# Editing a Minibinder Against a DUF4180 Protein

The target was a DUF4180 domain-containing protein from Bacteroidota: MQIKAHKVQNKEIAEIVSDEIILKTKDDALDLMGSLYYQGFEKIILHEKDISPSFFDLKSGFAGEVLQKFSNYRMQLAIVGDFEKYTSKALRDFIYECNKGKLVNFVSSVSFAID

The starting design was an 89-residue minibinder: SKEKGREVAERKVSEGLAEAVGPEARRAAKVQVLFIVELFLRTFGKPESAEANARRLAEAKEAIEANFDEGFDPDRILSIVLEFMGGVR

Co-folded model of the target and the binder:
């Protein structure tokens, strides 16, 4: 796992670069957040391929747990990937609602995640 | 590093306490401070010190809550946070 730092204006953003799934449990989220929060990062960018598919199965409850952690620490998350491939109405509605805010966003590229 | 983490925590806690104007903002700041100390222990605490660190955390949380709930004392809260973080092993 490597961290690619982005500095945009006064915001420190951490892009996680990985060849493996790095977010499988809520404990993985806390470990990642702890290491980055205390380095001064305010936003984390994860790539969809590095997140357990259970995140995108809403009945697993995993997405809700992760969002709650980011809310508790007031830390932002962007997930970069191809979300058009998902056909579940519940998941599409969830992504749409998240994208109205700035806490957790689902975007198609790193450049959109940095914005 | 633990030293940089303490610097980040000091800044975040100070900013949150300065913004805690009114009962709702104070409640939000309390939640944030408690999560910051928990996350710090998770990040920097050593497994062989887990029991001692857990006792330190419980004591710090009780003191933090008291200084939010029984008379808001932001200077004392920040002092408790920094003392806790300095003692995590």
């Amino acid at each position: 796992m490597q961290i690619k730092a982005h500095k945009v204006q006064n915001k420190e953003i951490a892009e996680i670069v990985s060849d493996e799934i790095i977010l499988k449990t809520k404990d993985d989220a806390l470990d990642l957040m702890g290491s980055l929060y205390y380095q001064g990062f305010e936003k984390i960018i994860l790539h969809e391929k590095d997140i357990s598919p259970s995140f995108f199965d809403l009945k697993s409850g995993f997405a809700g747990e992760v969002l709650q952690k980011f809310s508790n620490y007031r830390m932002q998350l962007a997930i970069v990937g191809d979300f058009e491939k998902y056909t579940s109405k519940a998941l599409r509605d969830f992504i749409y609602e998240c994208n109205k805010g700035k806490l957790v966003n689902f975007v198609s590229s790193v450049s959109f995640a940095i914005d | 590093s633990k030293e940089k983490g303490r610097e980040v925590a000091e800044r975040k806690v100070s900013e949150g306490l300065a913004e805690a104007v009114g009962p709702e903002a104070r409640r939000a700041a309390k939640v944030q401070v408690l999560f910051i100390v928990e996350l710090f222990l998770r990040t920097f605490g050593k497994p062989e010190s887990a029991e001692a660190n857990a006792r330190r955390l419980a004591e710090a949380k009780e003191a933090i809550e008291a200084n939010f709930d029984e008379g808001f004392d932001p200077d004392r809260i920040l002092s408790i946070v920094l003392e806790f973080m300095g003692g995590v092993r």

The site was mostly helical. Along one stretch of the target, acidic Asp27 and Asp31 led past Gly34 to Tyr37 and Tyr38, with Asn72, Tyr73 and Arg74 nearby. The binder laid its second helix across this surface, with some support from its first. No binding measurements were used here, and every structure and outcome is a prediction. Each mutant was built from, and compared with, the best design so far, called the incumbent.

## 1. Ser49 to Ala

Changing binder Ser49 to Ala left predicted binding about the same, and the starting design remained the incumbent. This loop position made no steady contact with the target, with or without its hydroxyl.

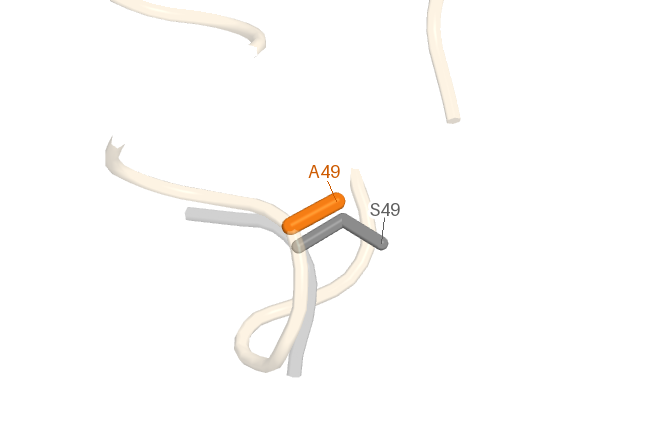
Ser49 to Ala, with the old side chain gray and the new one orange; target residues, blue in close-ups, are too distant to appear. Each close-up shows one of several predicted models, with close polar atoms joined by dashes; some don't hold up in repeat predictions, and the text doesn't count them.

## 2. Phe40 to Tyr

The calculation was indifferent to Phe40 to Tyr, so the edit was not kept. From the binder's second helix, either ring rested against target Tyr38. Tyrosine added a backbone hydrogen bond with that residue, to no evident benefit.

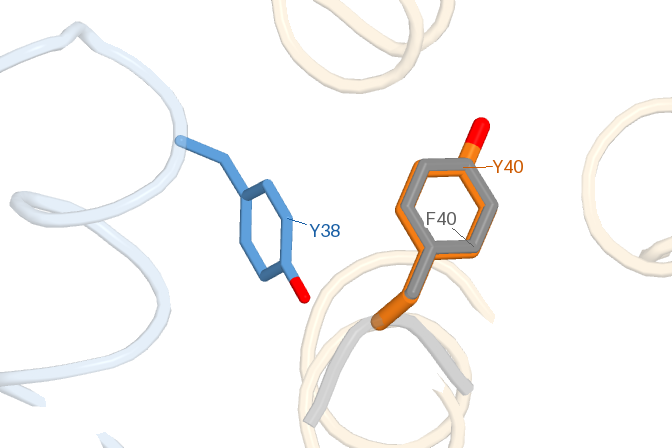
Phe40 to Tyr beside target Tyr38.

## 3. Phe40 to Glu

Phe40 to Glu was predicted to diminish binding and was discarded. The model could not place this mutant reliably, leaving its contacts unknown. Since tyrosine had been tolerated, target Tyr38 probably preferred an aromatic neighbor to a carboxylate.

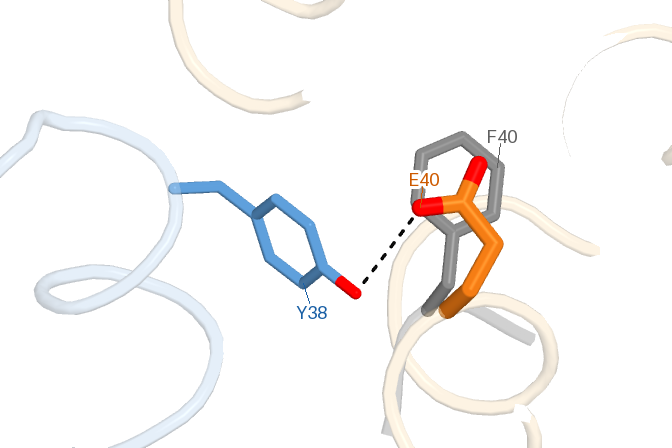
Phe40 to Glu, shown with target Tyr38.

## 4. Gly16 to Ile and Phe35 to Asp

Together, Gly16 to Ile and Phe35 to Asp gave a large predicted gain, and this mutant became the incumbent. In the first helix, Ile16 leaned on target Arg74, where glycine had made no lasting contact. In the second, Asp35 retained the phenylalanine's packing against target Asn72 and Tyr73, while adding a hydrogen bond to Asn72 and a salt bridge to target Lys69. Binder Glu19 also paired with target Arg74, and binder Gln32 settled against target Asn72.

A carboxylate plausibly suited this polar patch, and replacing glycine may have steadied the first helix. Neither edit was tested alone, so their shares of the gain were unknown.

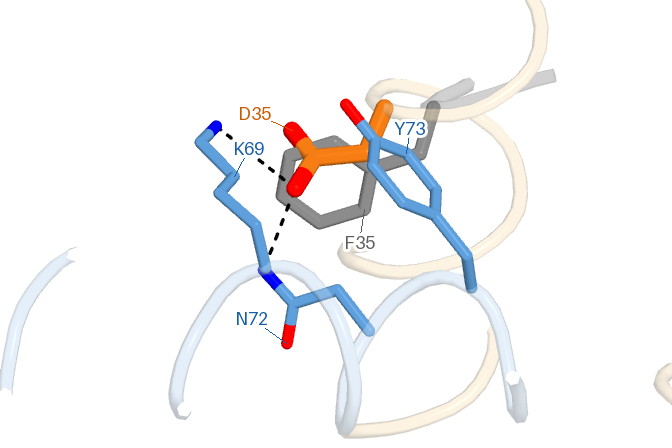
Phe35 to Asp among target Lys69, Asn72 and Tyr73.

## 5. Ala28 to Arg

Ala28 to Arg was predicted to stabilize the complex and was carried forward. Neither side chain at this second-helix position engaged the target consistently in this comparison, so the contacts did not explain the gain.

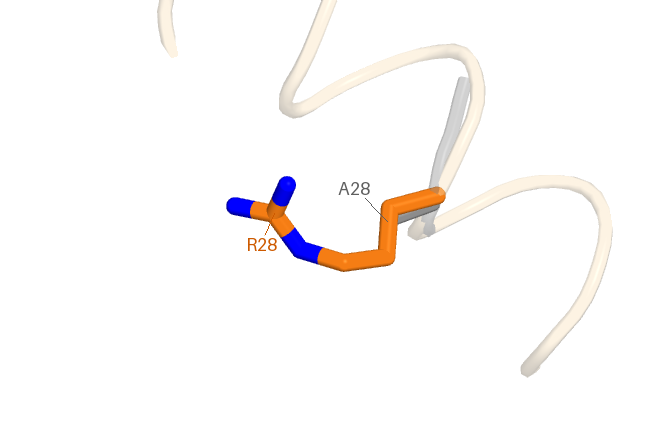
Ala28 to Arg, with no target residue near enough to draw.

## 6. Lys2 to Ile and Gly87 to Ser

Combining Lys2 to Ile with Gly87 to Ser made no appreciable difference to the prediction, and the incumbent stood. These positions, in the binder's first and fourth helices, lacked stable target contacts before and after.

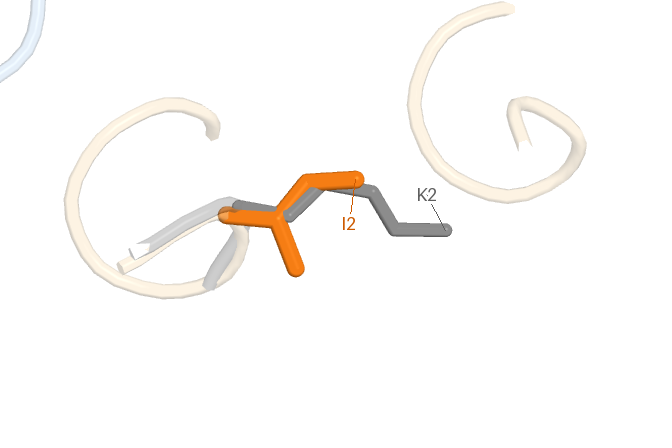
Lys2 to Ile, with no target residue in range.

## 7. Glu19 to Asp, Ala25 to Gly and Arg56 to Leu

The mutant carrying Glu19 to Asp, Ala25 to Gly and Arg56 to Leu was favored by the calculation and became the incumbent. In the first helix, the shorter Asp19 preserved the salt bridge to target Arg74. Binder positions 25 and 56, in the second and third helices, had no regular target partner in either design. The contacts offered no clear explanation, and no single edit could be credited.

In this incumbent, binder Arg28 hydrogen-bonded to target Ser71, while binder Lys12 lay against target Tyr37 and formed a salt bridge with target Glu42.

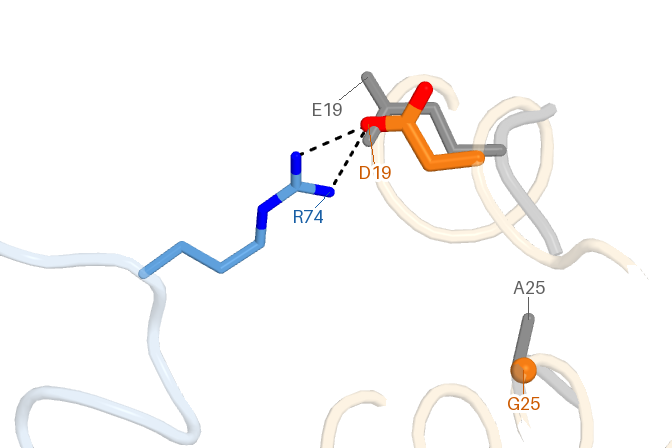
Glu19 to Asp and Ala25 to Gly, shown with target Arg74.

## 8. Lys4 to Ile, Phe40 to Pro and Phe44 to Trp

Lys4 to Ile, Phe40 to Pro and Phe44 to Trp were jointly predicted to destabilize the complex severely, and were dropped. Binder position 4 still only grazed target Tyr38 and Gln39, and positions 40 and 44 still met Tyr38. Elsewhere, among other shifts, binder Lys12 traded its salt bridge for a hydrogen bond to the backbone of target Arg74, and binder Arg28 released target Ser71. Proline, which lacks a backbone amide hydrogen, may have distorted the second helix, although its effect was not isolated.

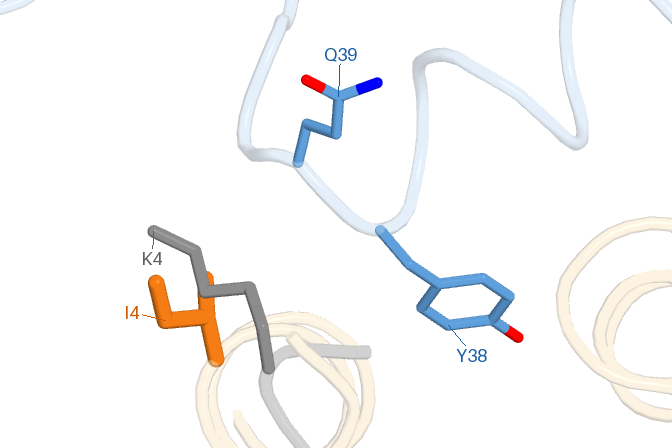
Lys4 to Ile near target Tyr38 and Gln39.

## 9. Arg11 to Thr and Met85 to Phe

With Arg11 to Thr and Met85 to Phe, the design was less likely to bind, by the model, and neither edit was retained. First-helix position 11 had no persistent target contact either way, while fourth-helix position 85 gave up a faint touch on target Tyr38. Binder Ala9 and Phe40 gained contacts with Tyr38, but binder Leu39 parted from target Leu30. These mixed changes left the cause unclear.

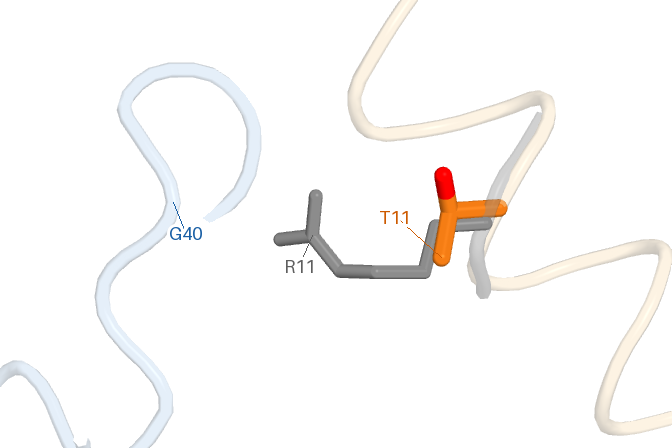
Arg11 to Thr, shown with target Gly40.

## 10. Ile16 to Val and Ile36 to Leu

Pairing Ile16 to Val with Ile36 to Leu produced a large predicted loss, leaving the incumbent in place. Val16 still touched target Arg74. In the second helix, Leu36 kept the packing against target Tyr37 and the backbone hydrogen bond with Tyr38, and also reached Tyr73. However, binder Arg28 lost its bond to target Ser71, and binder Leu39 and Arg42 lost packing against target Tyr37 and Asp27, respectively. Even conservative changes of shape had apparently disturbed the neighbors' fit.

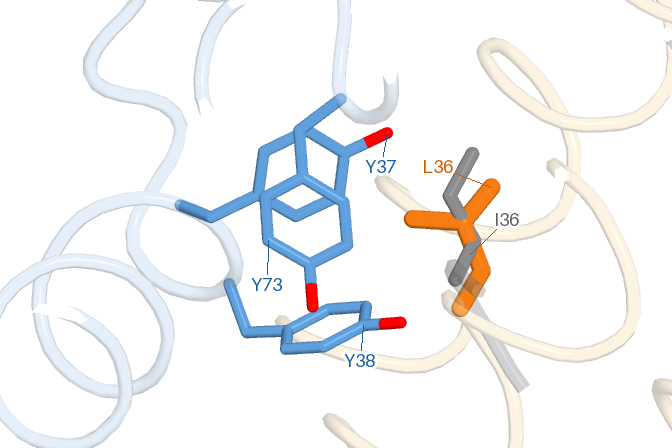
Ile36 to Leu among target Tyr37, Tyr38 and Tyr73.

## 11. Val8 to Met, Ile16 to Trp and Asp19 to Tyr

The first-helix edits Val8 to Met, Ile16 to Trp and Asp19 to Tyr were strongly disfavored by the calculation and set aside. Val8 had nestled against target Tyr38 and Gly40, while Ile16 and Asp19 had held target Arg74. No dependable arrangement emerged for the mutant. Crowding by three larger side chains and removal of the acidic charge were both possible causes.

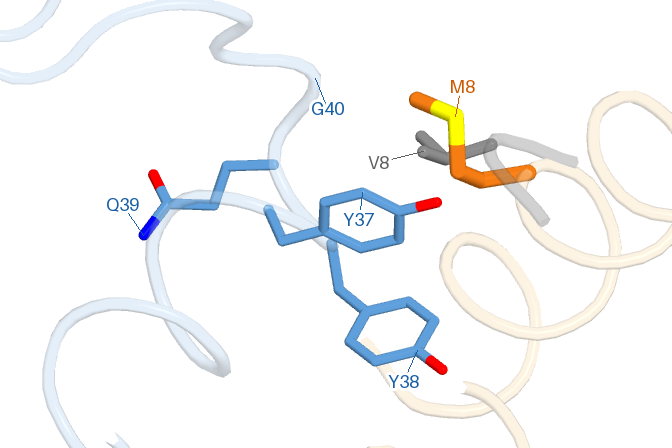
Val8 to Met beside target Tyr37, Tyr38, Gln39 and Gly40.

## 12. Arg42 to Ser

Binder Arg42 to Ser was predicted to diminish binding sharply and was rejected. From the second helix, arginine had formed salt bridges with target Asp27 and Asp31 and lain against Asp27 and Leu30. Serine held none of these contacts, and those from binder Arg28 to target Ser71 and binder Thr43 to target Gly34 also disappeared. This single edit suggested that the acidic patch called for a long, positively charged side chain.

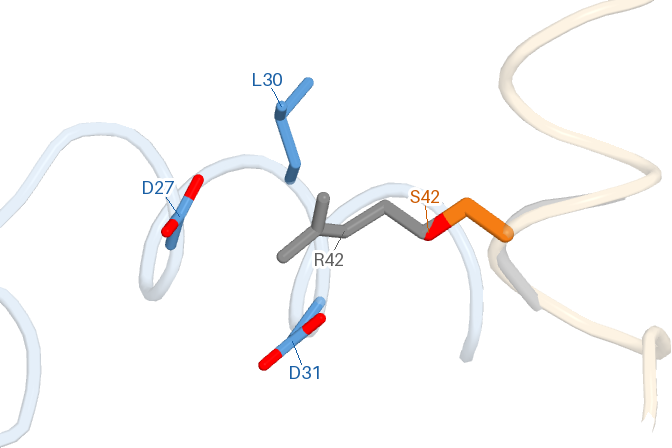
Arg42 to Ser with target Asp27, Leu30 and Asp31.

## 13. Asp19 to Met and Leu39 to Ile

Asp19 to Met with Leu39 to Ile made the design far less likely to bind, by the model, so the incumbent stayed. Second-helix Leu39 had sat among target Leu30, Gly34, Tyr37, Tyr38 and Tyr73, but the mutant's placement was uncertain. Isoleucine branches closer to the backbone and may have fitted this hollow poorly, while methionine could not replace the salt bridge to target Arg74. Either edit, or both, could have been responsible.

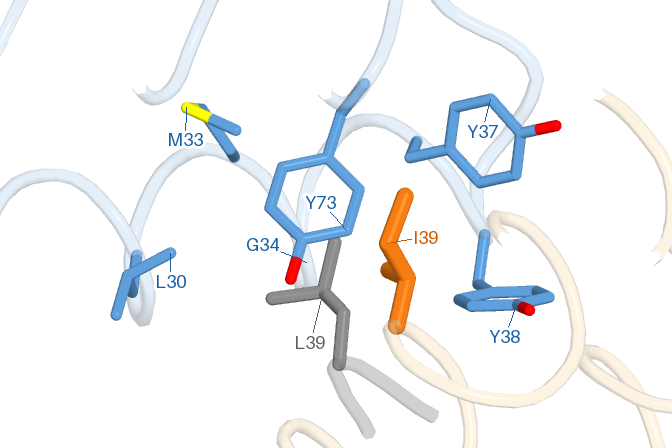
Leu39 to Ile amid target Leu30, Met33, Gly34, Tyr37, Tyr38 and Tyr73.

## 14. Ala9 to Val, Lys12 to Thr and Thr43 to Ala

Ala9 to Val, Lys12 to Thr and Thr43 to Ala brought a steep predicted loss and were not adopted. In the first helix, Val9 pressed more fully on target Tyr38, and Thr12 hydrogen-bonded to target Tyr37 but lacked lysine's salt bridge to target Glu42. Second-helix Ala43 still covered target Gly34 and Tyr38. Binder Val8 shifted from target Tyr38 and Gly40 to Tyr37, and binder Arg28 lost target Ser71. The new contacts seemingly failed to compensate for those surrendered.

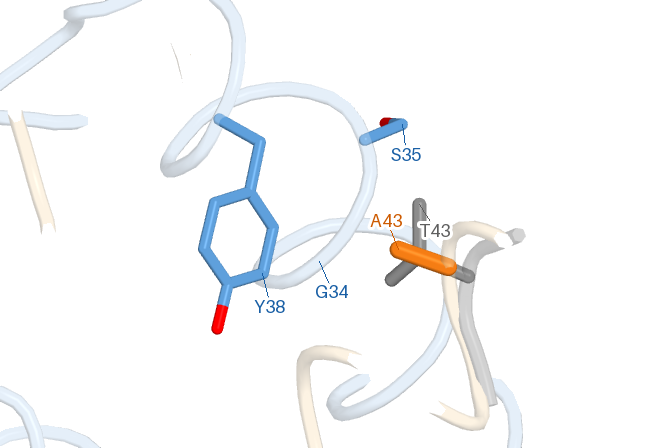
Thr43 to Ala beside target Gly34, Ser35 and Tyr38.

## 15. Ile36 to Tyr

Ile36 to Tyr was predicted to destabilize the complex greatly and went no further. Isoleucine had rested on target Tyr37 and shared a backbone hydrogen bond with Tyr38. The mutant could not be positioned with confidence, perhaps because another bulky ring did not fit among the target's tyrosines.

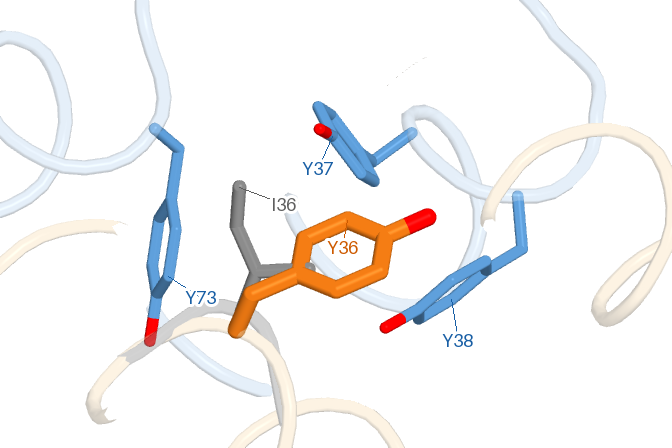
Ile36 to Tyr with target Tyr37, Tyr38 and Tyr73.

## 16. Lys12 to Arg, Asp19 to Glu and Arg28 to Glu

The combination of Lys12 to Arg, Asp19 to Glu and Arg28 to Glu was disfavored by the calculation and was not kept. Arg12 stayed against target Tyr37 but exchanged the salt bridge to target Glu42 for hydrogen bonds to the backbone of target Tyr73 and Arg74. Glu19 still paired with Arg74, whereas Glu28 lost the bond to target Ser71. Binder Gln32 gained a hydrogen bond to Arg74, and binder Leu39 left target Leu30. The lost interactions may have outweighed their replacements.

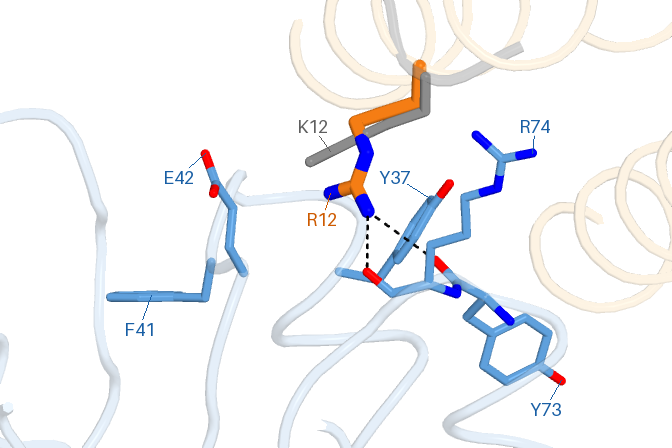
Lys12 to Arg with target Tyr37, Phe41, Glu42, Tyr73 and Arg74.

## The final design

The best design was mutant 7, which carried Gly16 to Ile, Glu19 to Asp, Ala25 to Gly, Ala28 to Arg, Phe35 to Asp and Arg56 to Leu. Together these were predicted to boost binding greatly over the start, and the interface was modelled with confidence.

Its sequence was: SKEKGREVAERKVSEILADAVGPEGRRRAKVQVLDIVELFLRTFGKPESAEANARLLAEAKEAIEANFDEGFDPDRILSIVLEFMGGVR

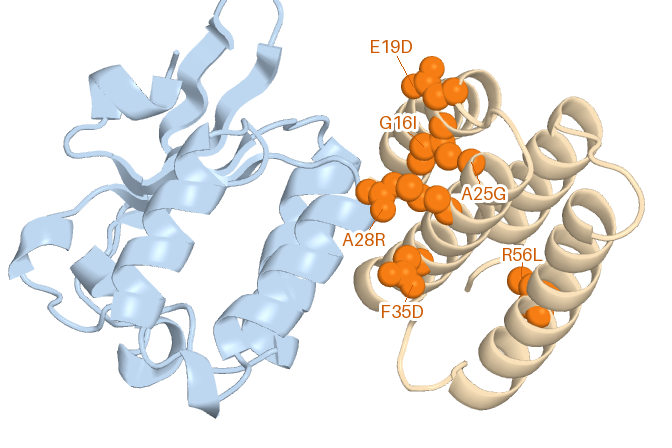
The final complex, with the target pale blue, the binder pale orange and side chains that differ from the start as orange spheres.

## What this target wants from a binder

The predictions favored a second helix with a closely fitted nonpolar center: Ile36 and Leu39 against the target's tyrosines, Thr43 over target Gly34, and Phe40 and Phe44 on target Tyr38, with tyrosine also acceptable at position 40. Complementary charges flanked this center. Binder Arg42, facing target Asp27 and Asp31, had the clearest support. Binder Asp35, Asp19 and Lys12 paired with target Lys69, Arg74 and Glu42, respectively, and binder Ile16 also lay against Arg74, though these positions were edited only in combinations. Arginine was favored at binder position 28, near target Ser71.

The calculations argued against serine at binder position 42, an acid at 40 and a bulky ring at 36. Less directly, they cautioned against proline in the second helix, larger side chains on the first helix's contact face, and swapping leucine and isoleucine at the center of the interface.